Client: The target is a DUF3920 family protein from Bacillaceae: MSLSQVLQKRIIFHQYKNWYVLDDEFYWDIKTLYNTIFKYLDSNFNIPVIFCSIRQANKIICDLGDEEDEYLRFASGIYWRELKIIFIFRFSEYIPLIETLFHEFRHVMQDFNPDFRHHFECDKKLPYLERTTEIDAFQFAKEKTNEYLASESYKKVDL

The starting minibinder is: GKGLFNGDFHVHPGPGFMKVAQFYSEHKDKSPEKFFELAAELYKQFDSLEDFAMMLEIQAIDNKDENLKEATEMIKKKFGQ

Here is the predicted structure of the unmutated complex.
């Protein structure tokens, strides 16, 4: 079953390009968020992004042929590498949301970069937060979030 | 189960999980008595003992800490049925 077929079964409150809002507690402007994220990325990746609850994500995961994961409720977001789908679970605060999106898109960048592929095998033996791919994603997300914050600070100060 | 950290999901952990991960990293070498004394203090920042225990369990699995895994599983069973 394709993601498109799975999404047809869901209420989509907002959509912009391949970004989907399935949770009515998401109150951000999705077009503005999309343009903000891609302003800081080198490429426009055609990866679906789904803003949803953990329960909705687990139903979609099951419909796509995988198992529910009880630990997902401790995540802010995930990149599902096999199917190339991003889920975002925490979006009440804008800056953490932006940081999560940068983190997940860094994993997309790693996935499409041959120079990173050998790190995935080496990293399997390390604790999660010690993995080269995760250290890289945390650093990238911090750097891009700080660039965004610096730009916003100048705008607010300048009035 | 699969855990957050098997190789197909690339995860941005939530802030509560990051507190538990940092706590584990800072205190894993202390005596069990001291570790759980400090863990009880950290738990005060969390709404659910079951969730807190599960986040510690993820650390135990990820770091191959079998003693901690057994301790957190016992807490989960007693608290979560």
């Amino acid at each position: 079953m394709s993601l498109s077929q799975v999404l047809q079964k869901r209420i989509i409150f907002h959509q912009y390009k391949n970004w989907y809002v399935l949770d009515d507690e998401f109150y951000w402007d999705i077009k503005t968020l999309y343009n903000t994220i891609f302003k800081y990325l080198d490429s426009n990746f055609n990866i679906p992004v789904i803003f949803c609850s953990i329960r909705q994500a687990n139903k979609i995961i099951c419909d796509l042929g995988d198992e529910e994961d009880e630990y997902l409720r401790f995540a802010s977001g995930i990149y599902w590498r096999e199917l190339k789908i991003i889920f975002i679970f925490r979006f009440s605060e804008y800056i953490p949301l932006i940081e999560t999106l940068f983190h997940e898109f860094r994993h997309v960048m790693q996935d499409f970069n041959p120079d990173f592929r050998h790190h995935f095998e080496c990293d399997k033996k390390l604790p999660y937060l010690e993995r080269t791919t995760e250290i890289d994603a945390f650093q990238f997300a911090k750097e891009k979030t700080n660039e965004y914050l610096a730009s916003e600070s100048y705008k607010k100060v300048d009035l | 189960g699969k855990g957050l950290f098997n190789g197909d999901f690339h995860v941005h952990p939530g802030p509560g999980f990051m507190k538990v991960a940092q706590f584990y990293s800072e205190h894993k070498d202390k005596s069990p008595e001291k570790f759980f004394e400090l863990a009880a203090e950290l738990y005060k920042q969390f709404d659910s003992l079951e969730d807190f225990a599960m986040m510690l369990e993820i650390q135990a699995i990820d770091n191959k800490d079998e003693n901690l895994k057994e301790a957190t599983e016992m807490i989960k069973k007693k608290f979560g049925q």

Consultant: All structures here, and all verdicts on whether an edit helps binding, are computed rather than measured.

Client: What does Phe9Leu do in the binder?

Consultant: It ranks lower than the start. Phe9, in a loop, rests against the target's Ile61, Ile78 and Trp80, while leucine reaches only Trp80. The smaller side chain probably covers too little of this hydrophobic patch.

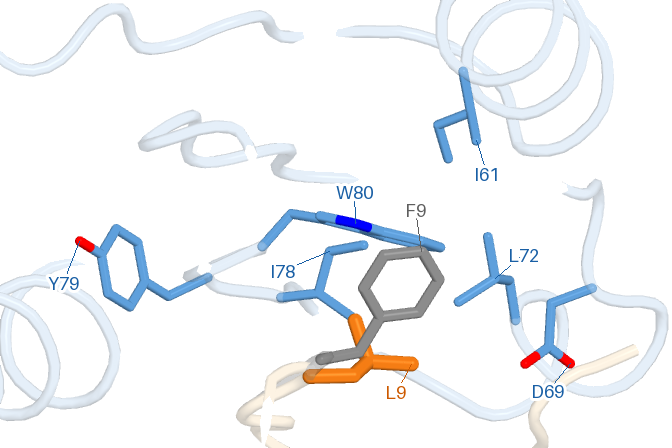
Phe9Leu near target Ile61, Ile78 and Trp80, with the old side chain gray, the new one orange and target residues blue. Here and below, any dashes link polar atoms that lie close in one sampled model; the description keeps to bonds found in a majority of the models.

Client: And Phe5Met, in the same loop?

Consultant: That is a predicted loss. Phe5 lies against target Tyr128, and its backbone hydrogen-bonds to Arg131. Methionine gives up both for target Tyr71, and binder Asp8 and Phe9 lose contacts too, suggesting that the ring positions the loop.

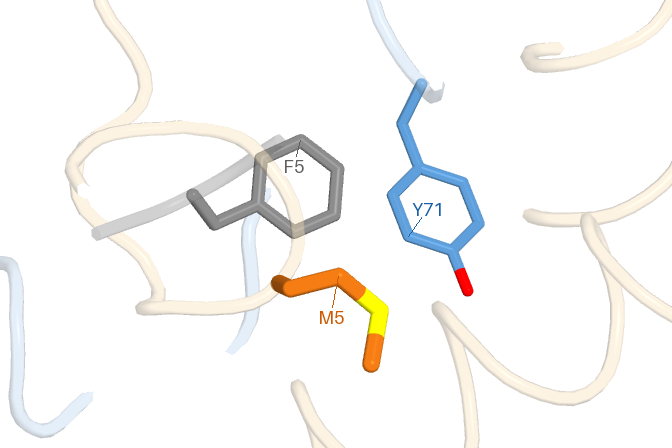
Phe5Met near target Tyr71, with the old binder laid onto the new pose.

Client: How does Val11His fare?

Consultant: It ranks lower. Val11, on the binder's strand, touches target Ala75 and Ile78, with backbone hydrogen bonds to His103 and Tyr128. Histidine keeps these and also leans on Tyr128, but binder Phe5, Phe9 and His10 each lose a contact. Its bulk may displace those neighbors.

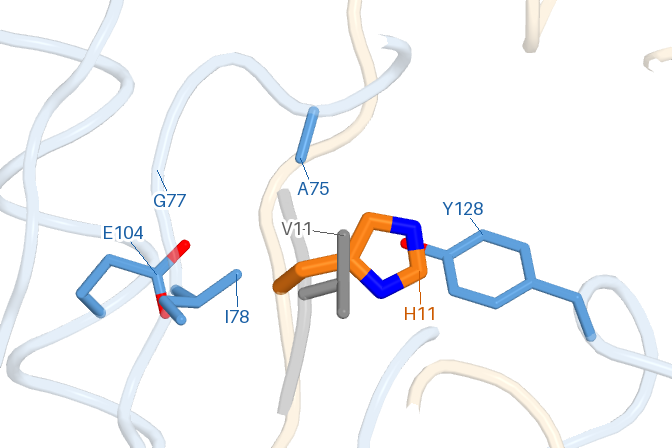
Val11His near target Ala75, Ile78 and Tyr128.

Client: What about Lys2Val?

Consultant: The ranking is about level. This loop position trades a salt bridge with target Asp66 for contact with Tyr71, and binder Leu4 gains a backbone hydrogen bond to target Asp69. The changes may offset each other, and Lys2 stays.

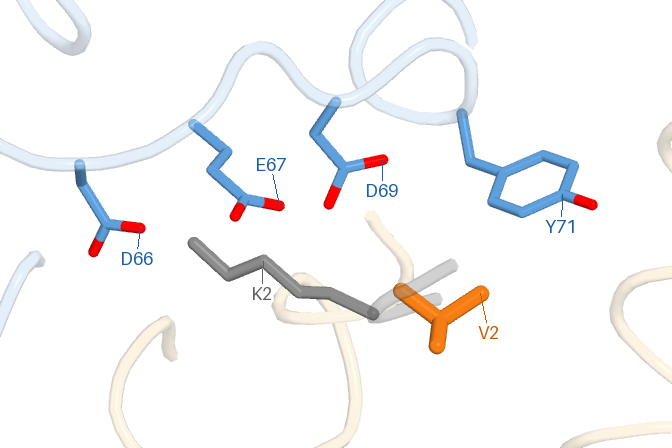
Lys2Val near target Asp66, Asp69 and Tyr71.

Client: What happens with Phe5Gln?

Consultant: A large predicted loss. The mutant cannot be placed reliably on the target, so its contacts are unknown. A flexible polar amide is presumably a poor substitute for a ring against target Tyr128.

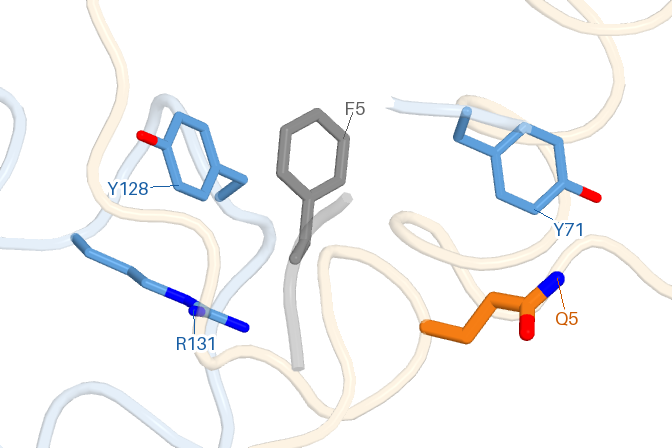
Phe5Gln near target Tyr71, Tyr128 and Arg131, with the mutant laid onto the earlier design's pose.

Client: And Val11Lys?

Consultant: It ranks lower, despite a new salt bridge to target Asp69. The backbone hydrogen bonds remain, but lysine leaves target Ala75, and binder Phe9 loses target Ile78. A long side chain seems to fit badly here.

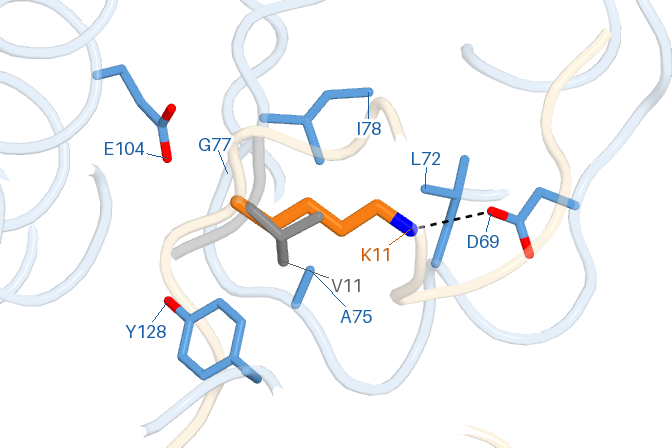
Val11Lys near target Asp69, Ala75 and Ile78.

Client: How does Val11Thr compare?

Consultant: It is essentially a tie, so valine stays. Threonine still touches target Ala75 and Ile78 and keeps the backbone hydrogen bond to Tyr128, though not to His103. It shares valine's compact, beta-branched shape, which suits a strand and may matter more than polarity.

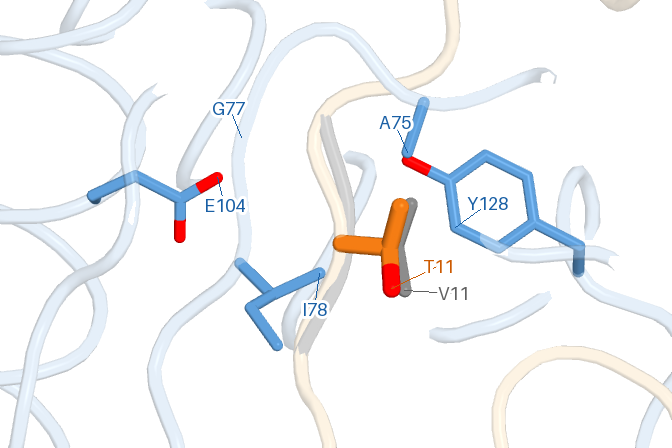
Val11Thr near target Ala75, Ile78 and Tyr128.

Client: What does Phe9Tyr give?

Consultant: No real predicted change, and it is not carried forward. Tyrosine keeps target Ile78 and Trp80, swaps Ile61 for Leu72 and hydrogen-bonds to Asp69. Retaining the ring appears to preserve the coverage that leucine lacks.

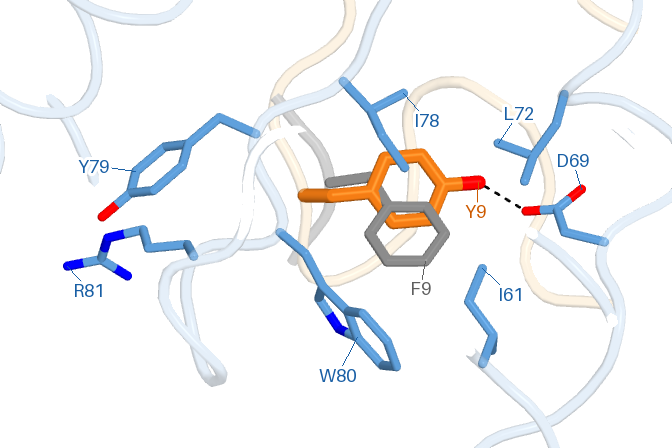
Phe9Tyr near target Ile61, Asp69, Leu72, Ile78 and Trp80.

Client: And Val11Asn?

Consultant: This mutant ranks lower. It adds a backbone hydrogen bond to target Glu134 but loses Ala75, and binder Asp8, Phe9 and His10 each shed a contact. Asparagine is close to threonine in size, so the missing beta branch is a plausible cause.

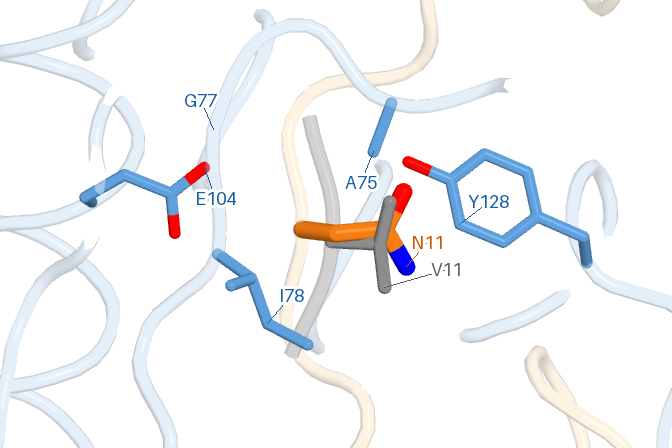
Val11Asn near target Ala75, Ile78 and Tyr128.

Client: What about His10Trp, next along the strand?

Consultant: A predicted loss. His10 pairs backbone to backbone with target Tyr79 and nestles among Tyr79, Arg81, His107 and Phe120. Tryptophan keeps all that and reaches Asp111, while binder Phe9 loses target Ile61. The larger ring may shift the adjoining loop, though the contacts say little.

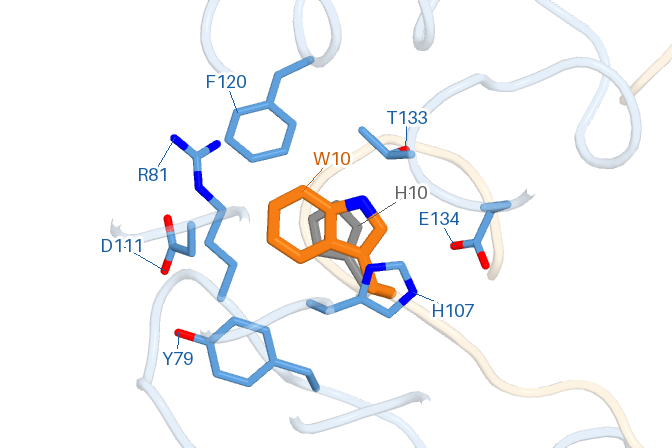
His10Trp near target Tyr79, Arg81, His107, Asp111 and Phe120.

Client: How does Phe5Ala do?

Consultant: It ranks lower. Like methionine, alanine touches target Tyr71 instead of Tyr128 and Arg131. Binder Leu4 and Val11 gain backbone hydrogen bonds, but Asp8 loses its bond to target Arg81, and Phe9 slips off target Ile61 and Ile78. Again the loop seems to depend on the ring.

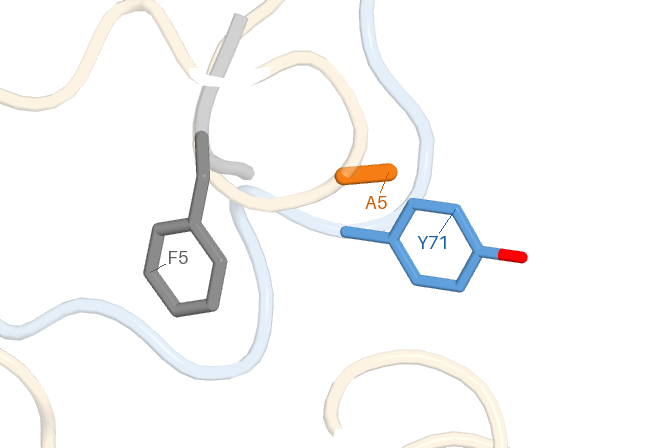
Phe5Ala near target Tyr71, with the old binder laid onto the new pose.

Client: And Ile61Gln, on the binder's third helix?

Consultant: The ranking hardly moves. Either side chain only grazes target Tyr71, so little seems to be at stake, and isoleucine stays.

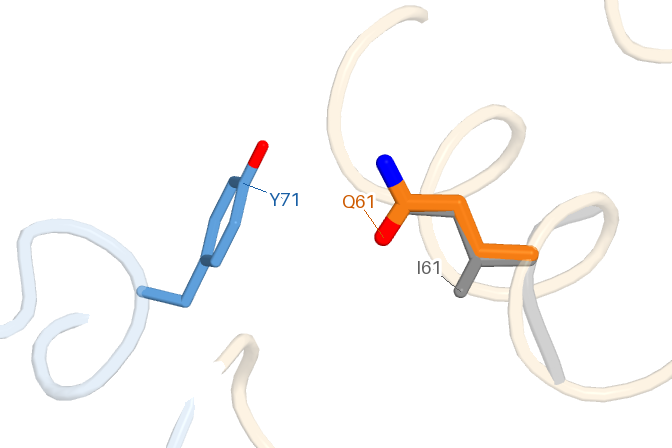
Binder Ile61Gln near target Tyr71.

Client: What about Asp51Ser, on the same helix?

Consultant: It comes out about even. Serine keeps the contact with target Phe74 and drops the salt bridge to Arg73, which apparently contributes little. The starting sequence remains the best design so far.

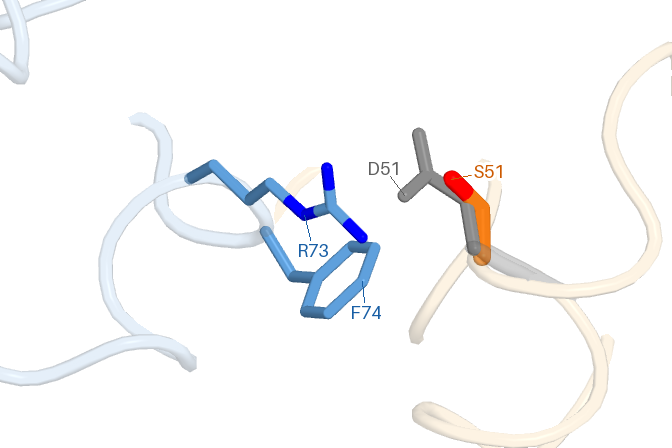
Asp51Ser near target Arg73 and Phe74.

Client: What does His10Glu do?

Consultant: It ranks higher and becomes the best design so far. Glutamate keeps the backbone pairing and the contacts with target Tyr79, His107 and Phe120, and forms a salt bridge with Arg81. Binder Asn6 gains a hydrogen bond to target Arg131, while Val11 leaves Ala75. Binder Asp8 loses its bond to target Arg81 but escapes the like charge of Glu82. The bridge and these shifts may outweigh having target Glu134 near the new glutamate.

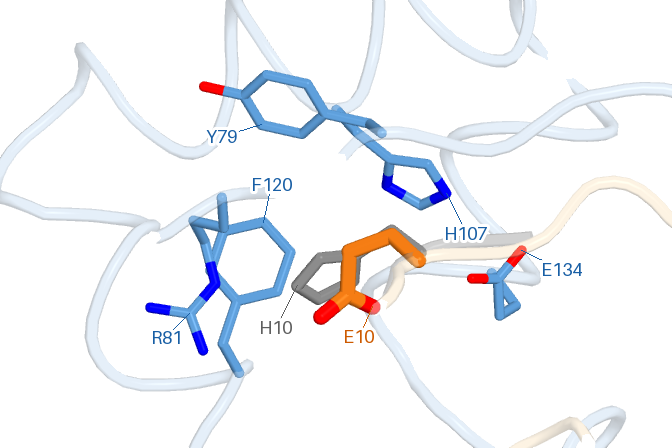
His10Glu near target Tyr79, Arg81, His107, Phe120 and Glu134.

Client: With Glu10 in place, how does Phe9Asn fare?

Consultant: It ranks far lower, and no dependable bound arrangement emerges. Phe9 here covers target Ile61, Leu72, Ile78 and Trp80, a hydrophobic surface that a small polar amide is unlikely to satisfy.

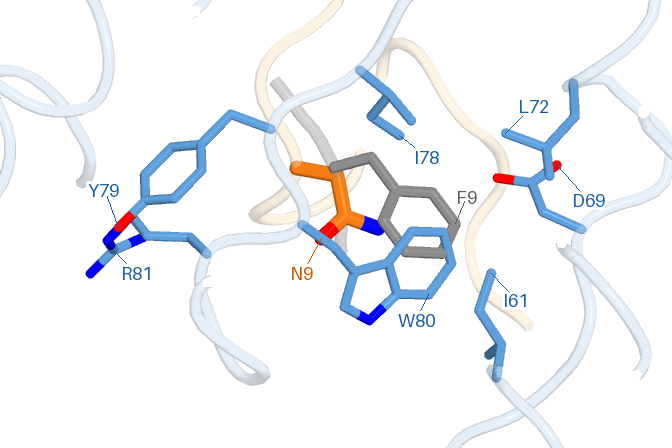
Phe9Asn near target Ile61, Leu72, Ile78 and Trp80.

Client: And Asp62Asn, on the third helix?

Consultant: The predicted loss is large. Asp62 sits against target Pro127 and Tyr128, hydrogen-bonds to the Tyr128 backbone and forms a salt bridge with Arg131. Asparagine merely brushes Lys124 and Arg131, and binder Asp8 returns to the vicinity of target Glu82. With the shape almost unchanged, the lost charge is the likely cause.

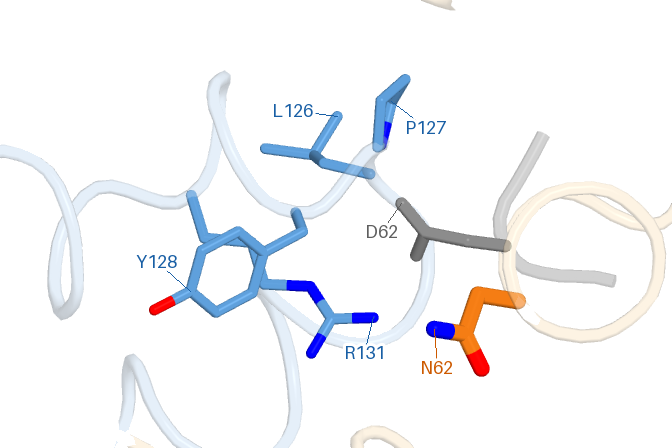
Asp62Asn near target Pro127, Tyr128 and Arg131.

Client: What about Gly14Thr, in the loop after the strand?

Consultant: A predicted gain, carried forward alongside Glu10. Glycine offers only a backbone hydrogen bond to target Phe74. Threonine keeps it, bonds its hydroxyl to that same backbone and touches Phe74, Ala75 and Arg90, probably filling unused space. Binder Val11, Phe17 and Met18 gain contacts, while Pro15, Met54 and Asp62 each lose one.

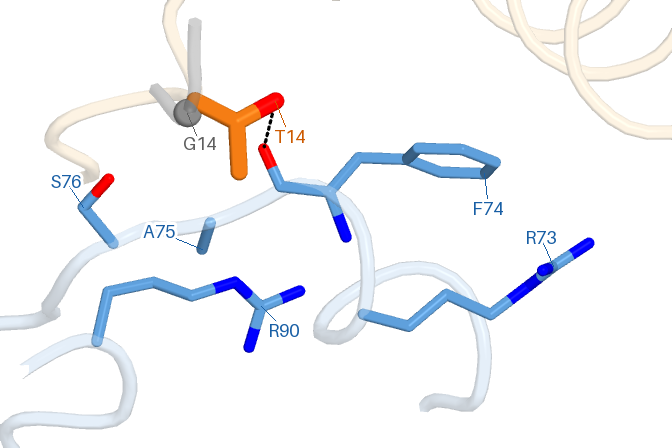
Gly14Thr near target Phe74, Ala75 and Arg90.

Client: How does Ala21Val do, on the first helix?

Consultant: It ranks higher still and joins the best design so far. Alanine scarcely reaches target Leu129, whereas valine settles against it. That added hydrophobic contact seems to outweigh binder Leu4 leaving target Phe74.

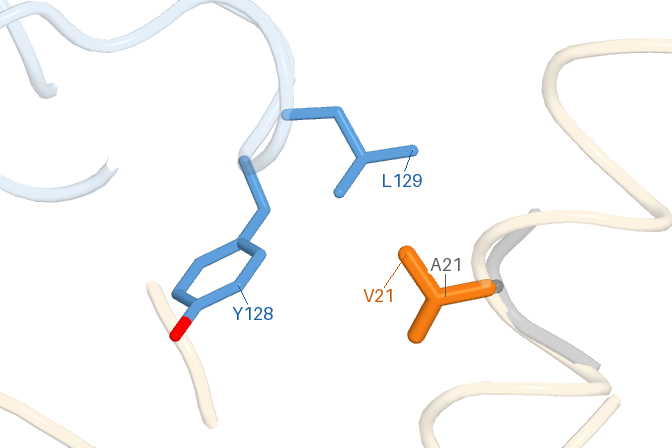
Ala21Val near target Tyr128 and Leu129.

Client: And Glu10Lys?

Consultant: It ranks about the same, so glutamate stays. Glu10 now forms salt bridges with target Arg81 and Lys124. Lysine instead pairs with Glu134 and hydrogen-bonds to Thr133, though it lies near the like charge of Arg131, and binder His12 loses a backbone bond to target Glu104. With both charges on offer, this site apparently accepts either sign.

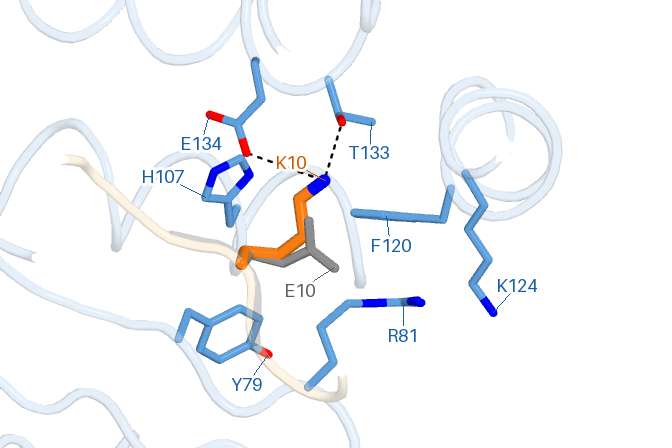
Glu10Lys near target Arg81, Lys124, Thr133 and Glu134.

Client: Which design is best overall?

Consultant: The one carrying His10Glu/Gly14Thr/Ala21Val, which ranks far higher than the start and has a confidently predicted interface: GKGLFNGDFEVHPTPGFMKVVQFYSEHKDKSPEKFFELAAELYKQFDSLEDFAMMLEIQAIDNKDENLKEATEMIKKKFGQ

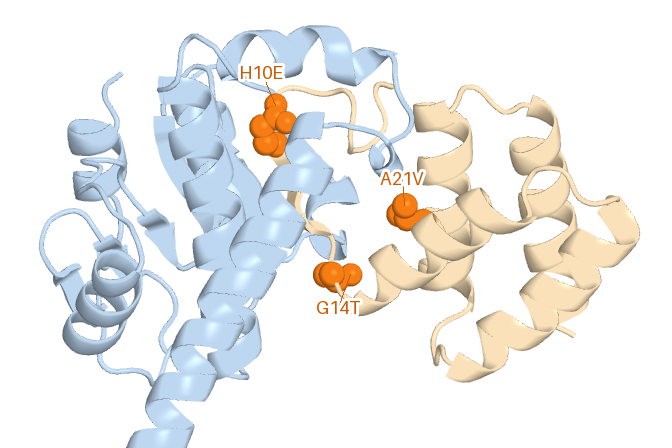
The final complex, with the target pale blue, the binder pale orange and side chains that differ from the start as orange spheres.

Client: So what does this target want from a binder?

Consultant: The predictions favor a short strand paired with the target's Ser76, Gly77 and Tyr79, preceded by aromatic anchors: phenylalanine at binder position 5 against target Tyr128, and phenylalanine or tyrosine at 9 against Ile78 and Trp80. Along the strand, they favor a long charged side chain at 10 and a compact beta-branched one at 11. Binder His12, never varied, sits against target Thr100, His103 and Phe138.

Beyond the strand, they favor threonine at 14 beside target Phe74 and valine at 21 against Leu129, while binder Phe17, Met54, Met55 and Ile58 supply hydrophobic cover for Phe74. Aspartate at 62 looks worth keeping, although it is not among the final model's main contacts. Binder positions 2, 51 and 61 tolerate the edits tried.

The predictions argue against removing either aromatic anchor, especially for a polar amide, and against neutralizing Asp62, putting tryptophan at 10, or placing histidine, lysine or asparagine at 11. A new salt bridge or hydrogen bond may not pay when neighboring residues lose their contacts.